Researcher: The surface this nanobody covers is a patch of helices and loops on a Mur ligase C-terminal domain-containing protein from unclassified Euryarchaeota.

Target: MLIDAAHNPSGLARALPGLWQTFQGHVGAGAWRLLFGTSPQTDLEDMLRPLLERCRLSHPERVLLVAPEGGRTPGIAPEVLREVTWSSLNEPECFATVGAVVRHMRAKPMPTLVLGSLYLAGNVLTELGLDSDDDLSLLPIQG

Starting nanobody: DVQLQASGGGSVQAGGSLRLSCVASQNISRFVQTGWYRQVPGSQRERVALIVLGETKYAGSVEGRFTISRDNAKNSIYLQMNNLKPEDSAVYYCRAINNGIYWGQGTQVTVSS

The two are predicted to dock like this:
Amino acid sequence: MLIDAAHNPSGLARALPGLWQTFQGHVGAGAWRLLFGTSPQTDLEDMLRPLLERCRLSHPERVLLVAPEGGRTPGIAPEVLREVTWSSLNEPECFATVGAVVRHMRAKPMPTLVLGSLYLAGNVLTELGLDSDDDLSLLPIQG
Amino acid sequence: DVQLQASGGGSVQAGGSLRLSCVASQNISRFVQTGWYRQVPGSQRERVALIVLGETKYAGSVEGRFTISRDNAKNSIYLQMNNLKPEDSAVYYCRAINNGIYWGQGTQVTVSS
Repeated sequence: MLIDAAHNPSGLARALPGLWQTFQGHVGAGAWRLLFGTSPQTDLEDMLRPLLERCRLSHPERVLLVAPEGGRTPGIAPEVLREVTWSSLNEPECFATVGAVVRHMRAKPMPTLVLGSLYLAGNVLTELGLDSDDDLSLLPIQG
Repeated sequence: DVQLQASGGGSVQAGGSLRLSCVASQNISRFVQTGWYRQVPGSQRERVALIVLGETKYAGSVEGRFTISRDNAKNSIYLQMNNLKPEDSAVYYCRAINNGIYWGQGTQVTVSS
């Protein structure tokens, strides 16, 4: 699992090429999974466009959506993100809580790229810190 | 909140044309999706035409006959409907998405044979 804290449109666009190179080095030609969630954005399109282009170039096996928890504002409902991304991705799965999506990922181990929010990155690490990491490939967050 | 006002519905003979308009209360250049849905009583709303991240998508049943467009200066989304058929009769709804999903009130389109 590679976790990045990119939480605004320019941050994601700048970080994604390098993150993908690192992530692809661990995955090779194998299947991979995206976990995405973010907070309200002034320019949500500028965040989504580079993400969806990456997915079109290297199609993920699964896309999981969840709202980040514990931020100053509620995260974007995952159903909103699904409505925007459906034409470019296989039907993304929405989860009500980060705990629920982490349990799902543990039940189906797969290289997973976690993007979209500093809070989401922290939420996932917290859930993993209470349990074994043998189900996931984990890389340090670049600070 | 975003308010959407749909208009331009009406009755027309088969083969005719109508243009639907949807005016937003806020700047639509920030929206990641805008589009039109329709609903026949007793059925779910179905996608008709969308602009998603700048790319247009059409339901197969309307492709070639309907055209979606945006005018950001007028905060307006349009649906040009040509060669109308009786099966196009429905209530048409505009929808917009940014950080949330917003629906307009419907406008009735009735196509008589």

Modeller: Numbering runs sequentially along each chain, not by an antibody scheme. The target offers hydrophobic L44, L48, L52, V80, V84 and W86, alongside charged E45, R49 and E83. However plausible, every structure and binding effect here is computed, not measured.

Researcher: Each trial mutates the nanobody's parent sequence, the best so far. True or false: N98S in CDR3 changes binding very little.

Modeller: False; predicted binding deteriorates. Either side chain only grazes target L44 and V80, so local contacts don't explain it, though nanobody V52 loses target V84.

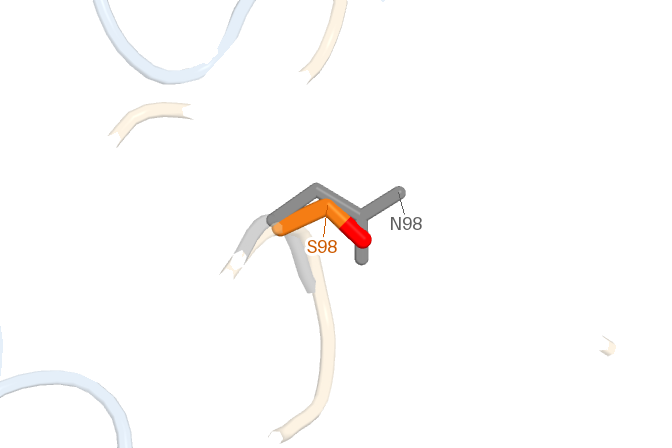
N98S, with no target residue near enough to draw; close-ups show old side chains gray, new ones orange and target residues blue. Throughout, dashed lines are the polar contacts of just the one model drawn; a bond that most other predictions lack is treated as absent in the text.

Researcher: Which direction does binding move with V32A in CDR1 plus L53M and K57Y in CDR2?

Modeller: Upward in the prediction, giving a new parent. A32 keeps only target V84, releasing L44 and E45. Flexible M53 trades target V84 and a backbone hydrogen bond to R49 for L48 and L52. Y57 lies against target W86, a plausible aromatic pairing, where lysine merely brushed S87. Nanobody R30 gains a salt bridge to target D43, while L50 leaves W86. No single mutation can take the credit.

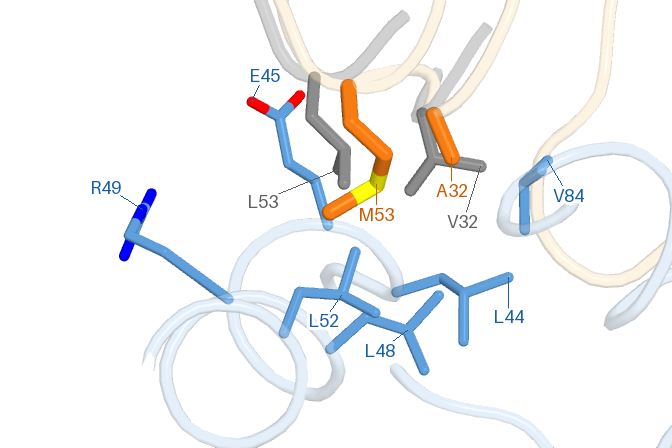
L53M and V32A with target L44, E45, L48, R49, L52 and V84.

Researcher: Weaker or stronger with A32V, M53L and, in CDR2, V52F?

Modeller: Weaker, as modelled. V32 adds target L44, E45 and L48, F52 adds L52 and T85, and L53 exchanges E45 and L48 for R49. But nanobody R47 loses its salt bridge to target E83, and R95 and R30 lose packing too.

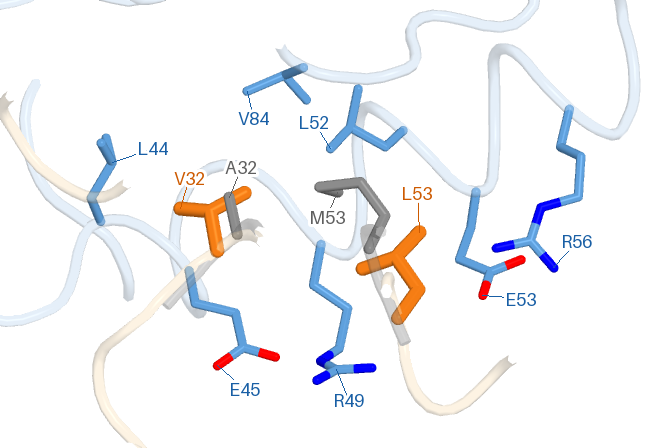
M53L and A32V, old binder overlaid on the new pose, near target L44, E45, R49, L52 and V84.

Researcher: Is V52F alone tolerated without loss of affinity?

Modeller: Yes, predicted affinity even improves, and this becomes the parent. Valine reached only target V84; the ring spans L48, L52, V84 and T85, probably filling a hydrophobic hollow. Nanobody Q33 gains a hydrogen bond to target V84's backbone and L50 regains W86, although R30's salt bridge and A32's contact with V84 go.

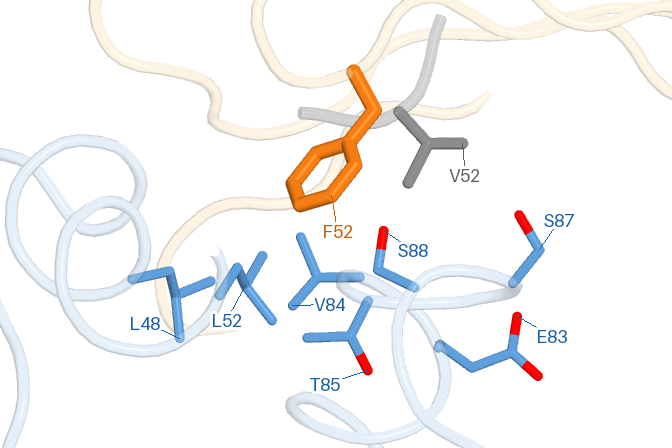
V52F among target L48, L52, V84 and T85.

Researcher: True or false: A32L with L50Y and Y57D in CDR2 changes binding very little.

Modeller: False; computed binding deteriorates sharply. L32 extends from target L44 and E45 to L48 and V84, but Y50 and D57 both abandon W86, as does framework R47. Nanobody Q33 also loses target V84. Uncovering the tryptophan may be costly.

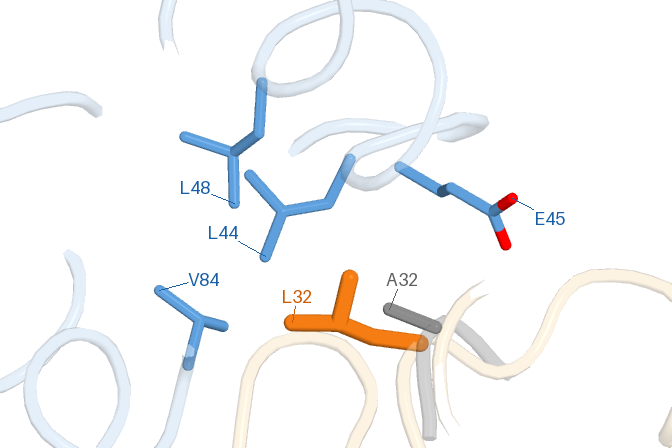
A32L beside target L44, E45, L48 and V84.

Researcher: Which way does binding go with N99R in CDR3?

Modeller: Down, by prediction. Asparagine nestles against target P40, Q41 and I76 and hydrogen-bonds to Q41's backbone. Arginine, perhaps too long, retains only P40. Nanobody Q33 also loses its bond to target E83's backbone.

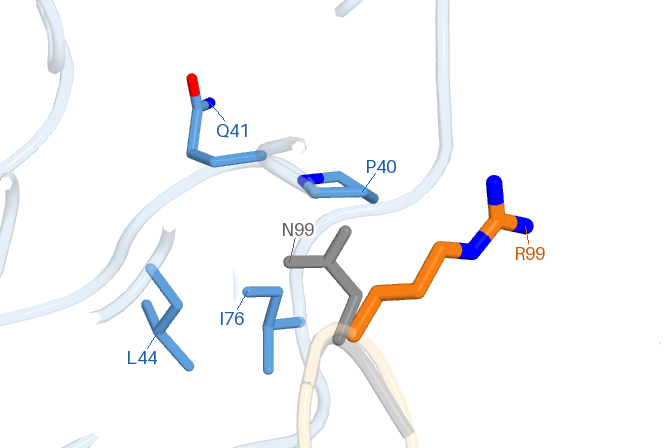
N99R near target P40, Q41, L44 and I76.

Researcher: Weaker or stronger with A32V by itself?

Modeller: Predicted weaker. Valine swaps target L44 for V84, while nanobody Q33 loses its bond to V84 and L50 loses W86. With F52 present, extra bulk here may displace neighbouring contacts.

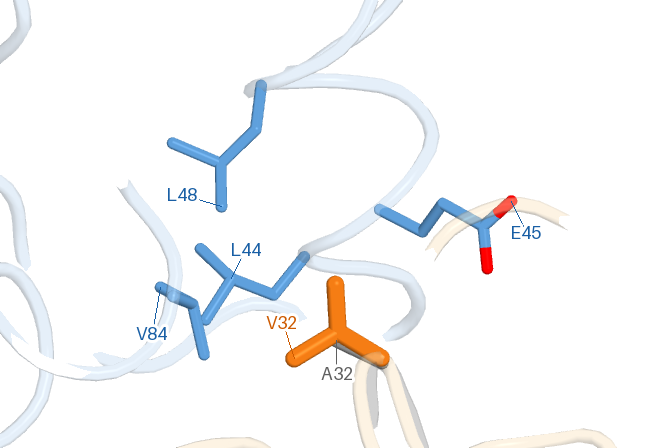
A32V beside target L44, E45, L48 and V84.

Researcher: Are F31L in CDR1, F52Y and M53L tolerated together?

Modeller: No, much predicted affinity is lost. Position 31 just skims target E45 either way. L53 trades target R49 for L52 and a backbone hydrogen bond to E45. Y52 hydrogen-bonds to target S88 but forfeits phenylalanine's packing, suggesting that a hydroxyl suits the hollow poorly.

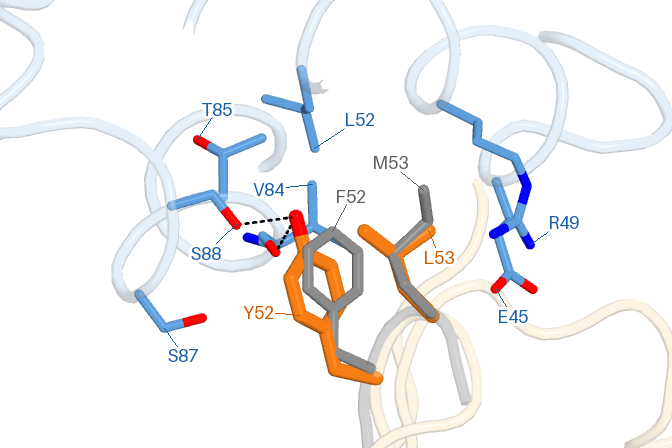
F52Y and M53L with target E45, R49, L52, V84, T85 and S88.

Researcher: True or false: F31I with I97S and N98S in CDR3 makes little difference.

Modeller: False; predicted binding falls steeply, and the nanobody cannot be placed reliably. In the parent, F31 and N98 hardly meet the target, whereas I97 rests on its E83 and V84. Small, polar serine may remove that support, though N98S alone is already unfavorable.

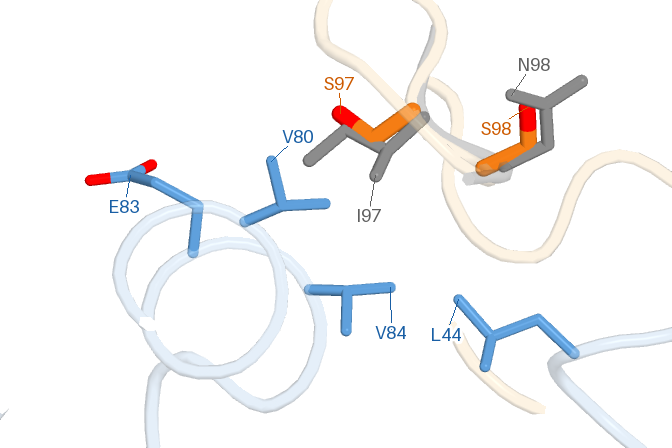
I97S and N98S, overlaid on the parent's pose, near target L44, V80, E83 and V84.

Researcher: Where does binding move with L50Y, Y57P and, in CDR3, I101L?

Modeller: Far downward, as computed. L101 preserves contact with target V80 and E83, but Y50 and P57 let go of W86, and nanobody Q33 loses both backbone partners. Gains elsewhere, including a salt bridge from nanobody E55 to target R56, apparently cannot compensate.

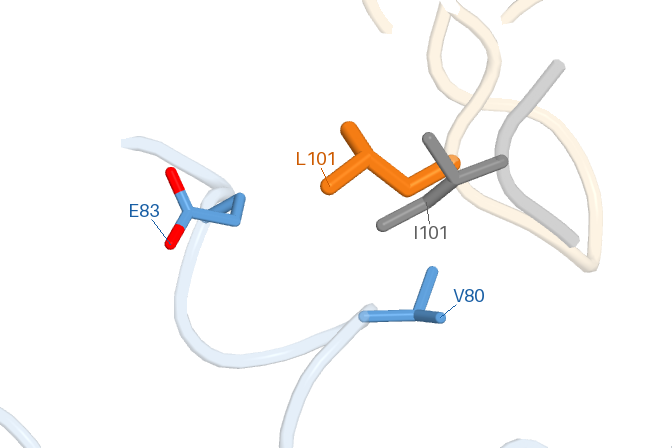
I101L beside target V80 and E83.

Researcher: Weaker or stronger with L50Y, F52Y and N98Y?

Modeller: Much weaker in the prediction, with no trustworthy bound structure. The tyrosines replace peripheral N98, the leucine against target W86 and the phenylalanine in the hollow. Disturbing both hydrophobic contacts is a plausible cause.

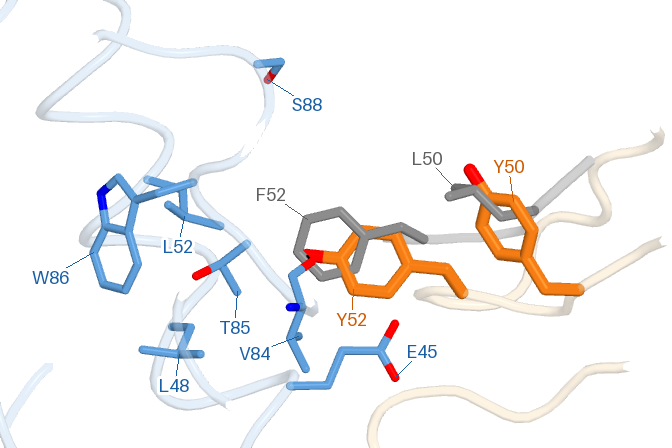
F52Y and L50Y near target L48, L52, V84, T85 and W86.

Researcher: Is L50G tolerated?

Modeller: No, predicted affinity drops. Glycine has no side chain to reach target W86, and no other contact is lost, which suggests leucine's packing itself matters.

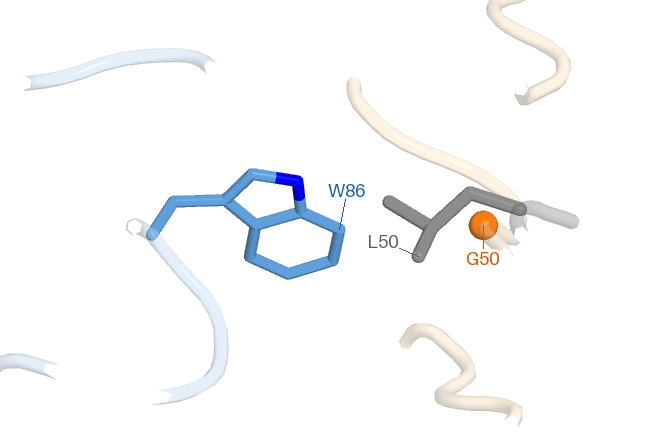
L50G beside target W86.

Researcher: True or false: F52G, Y57M and N99I leave binding about the same.

Modeller: False; modelled binding deteriorates greatly, and the placement is too uncertain to read contacts. The mutations remove the ring in the hollow, the ring against target W86 and the amide bonded to target Q41, so their individual costs are unknown.

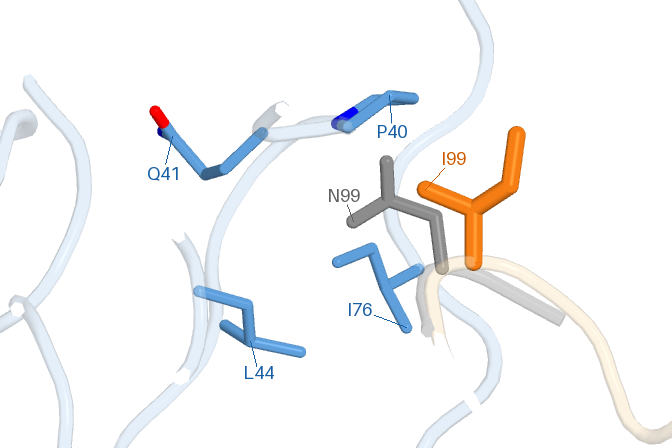
N99I near target P40, Q41, L44 and I76.

Researcher: Which direction with Y57R plus G100Y and I101V in CDR3?

Modeller: Downward, by prediction. R57 shifts from target W86 to S87, and shorter V101 keeps V80 but loses E83. Y100, despite its bulk, only brushes target V80, as glycine does. Nanobody Q33's bond to target E83 also disappears.

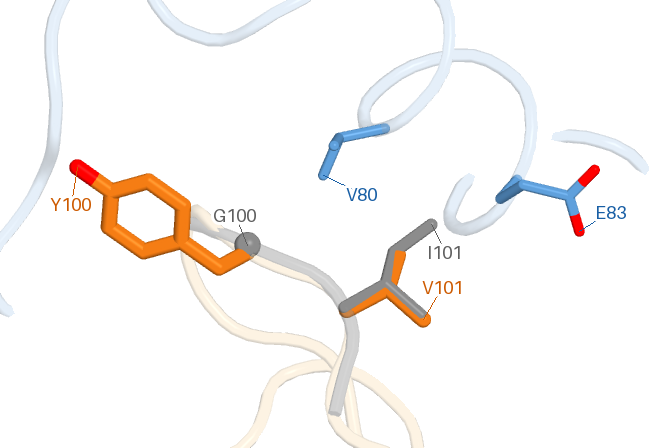
I101V and G100Y near target V80 and E83.

Researcher: Weaker or stronger with N98W?

Modeller: Weaker, as predicted. Tryptophan replaces glancing contacts with hydrogen bonding to the target backbone at Q41 and T42, and nanobody R95 gains packing against E83. Yet Q33 loses its bond to target E83, so the new interactions may come at the expense of the existing fit.

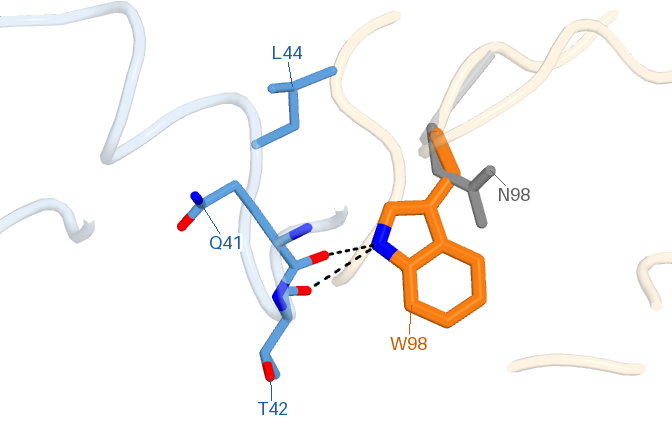
N98W near target Q41, T42 and L44.

Researcher: Which design is best overall?

Modeller: The one carrying V32A, V52F, L53M and K57Y. Its interface is confidently modelled, and its predicted binding is far better than the start's.

Final nanobody: DVQLQASGGGSVQAGGSLRLSCVASQNISRFAQTGWYRQVPGSQRERVALIFMGETYYAGSVEGRFTISRDNAKNSIYLQMNNLKPEDSAVYYCRAINNGIYWGQGTQVTVSS

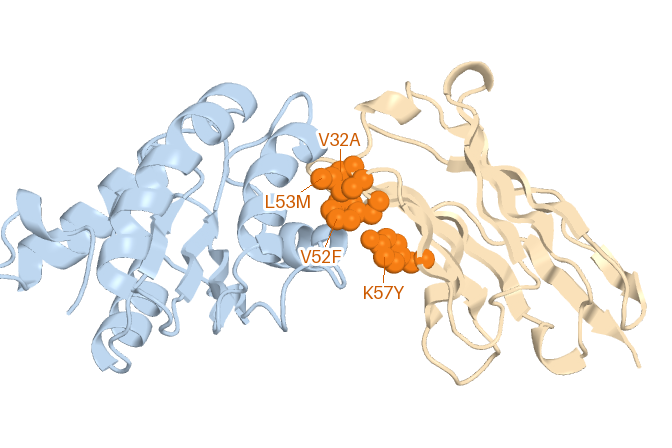
The final complex, target pale blue and nanobody pale orange, with changed side chains as orange spheres.

Researcher: What does this target want from a binder?

Modeller: The predictions favor phenylalanine at nanobody position 52, against target L48, L52, V84 and T85, with small alanine at 32. They favor covering target W86 with nanobody L50, Y57 and R47, and keeping isoleucines at 97 and 101 over target V80, E83 and V84. The polar anchors are nanobody Q33 and N99, bonding to target backbone, and R95, pairing with target E83. Nanobody M53 lies against target E45 and R49, though neither it nor Y57 is tested alone.

They disfavor valine at 32, glycine at 50, arginine at 99, and serine or tryptophan at 98. Tyrosine at 50 or 52 also looks poor, though it appears only in combinations. Added contacts tend not to pay when W86 is uncovered or Q33's hydrogen bonds are lost.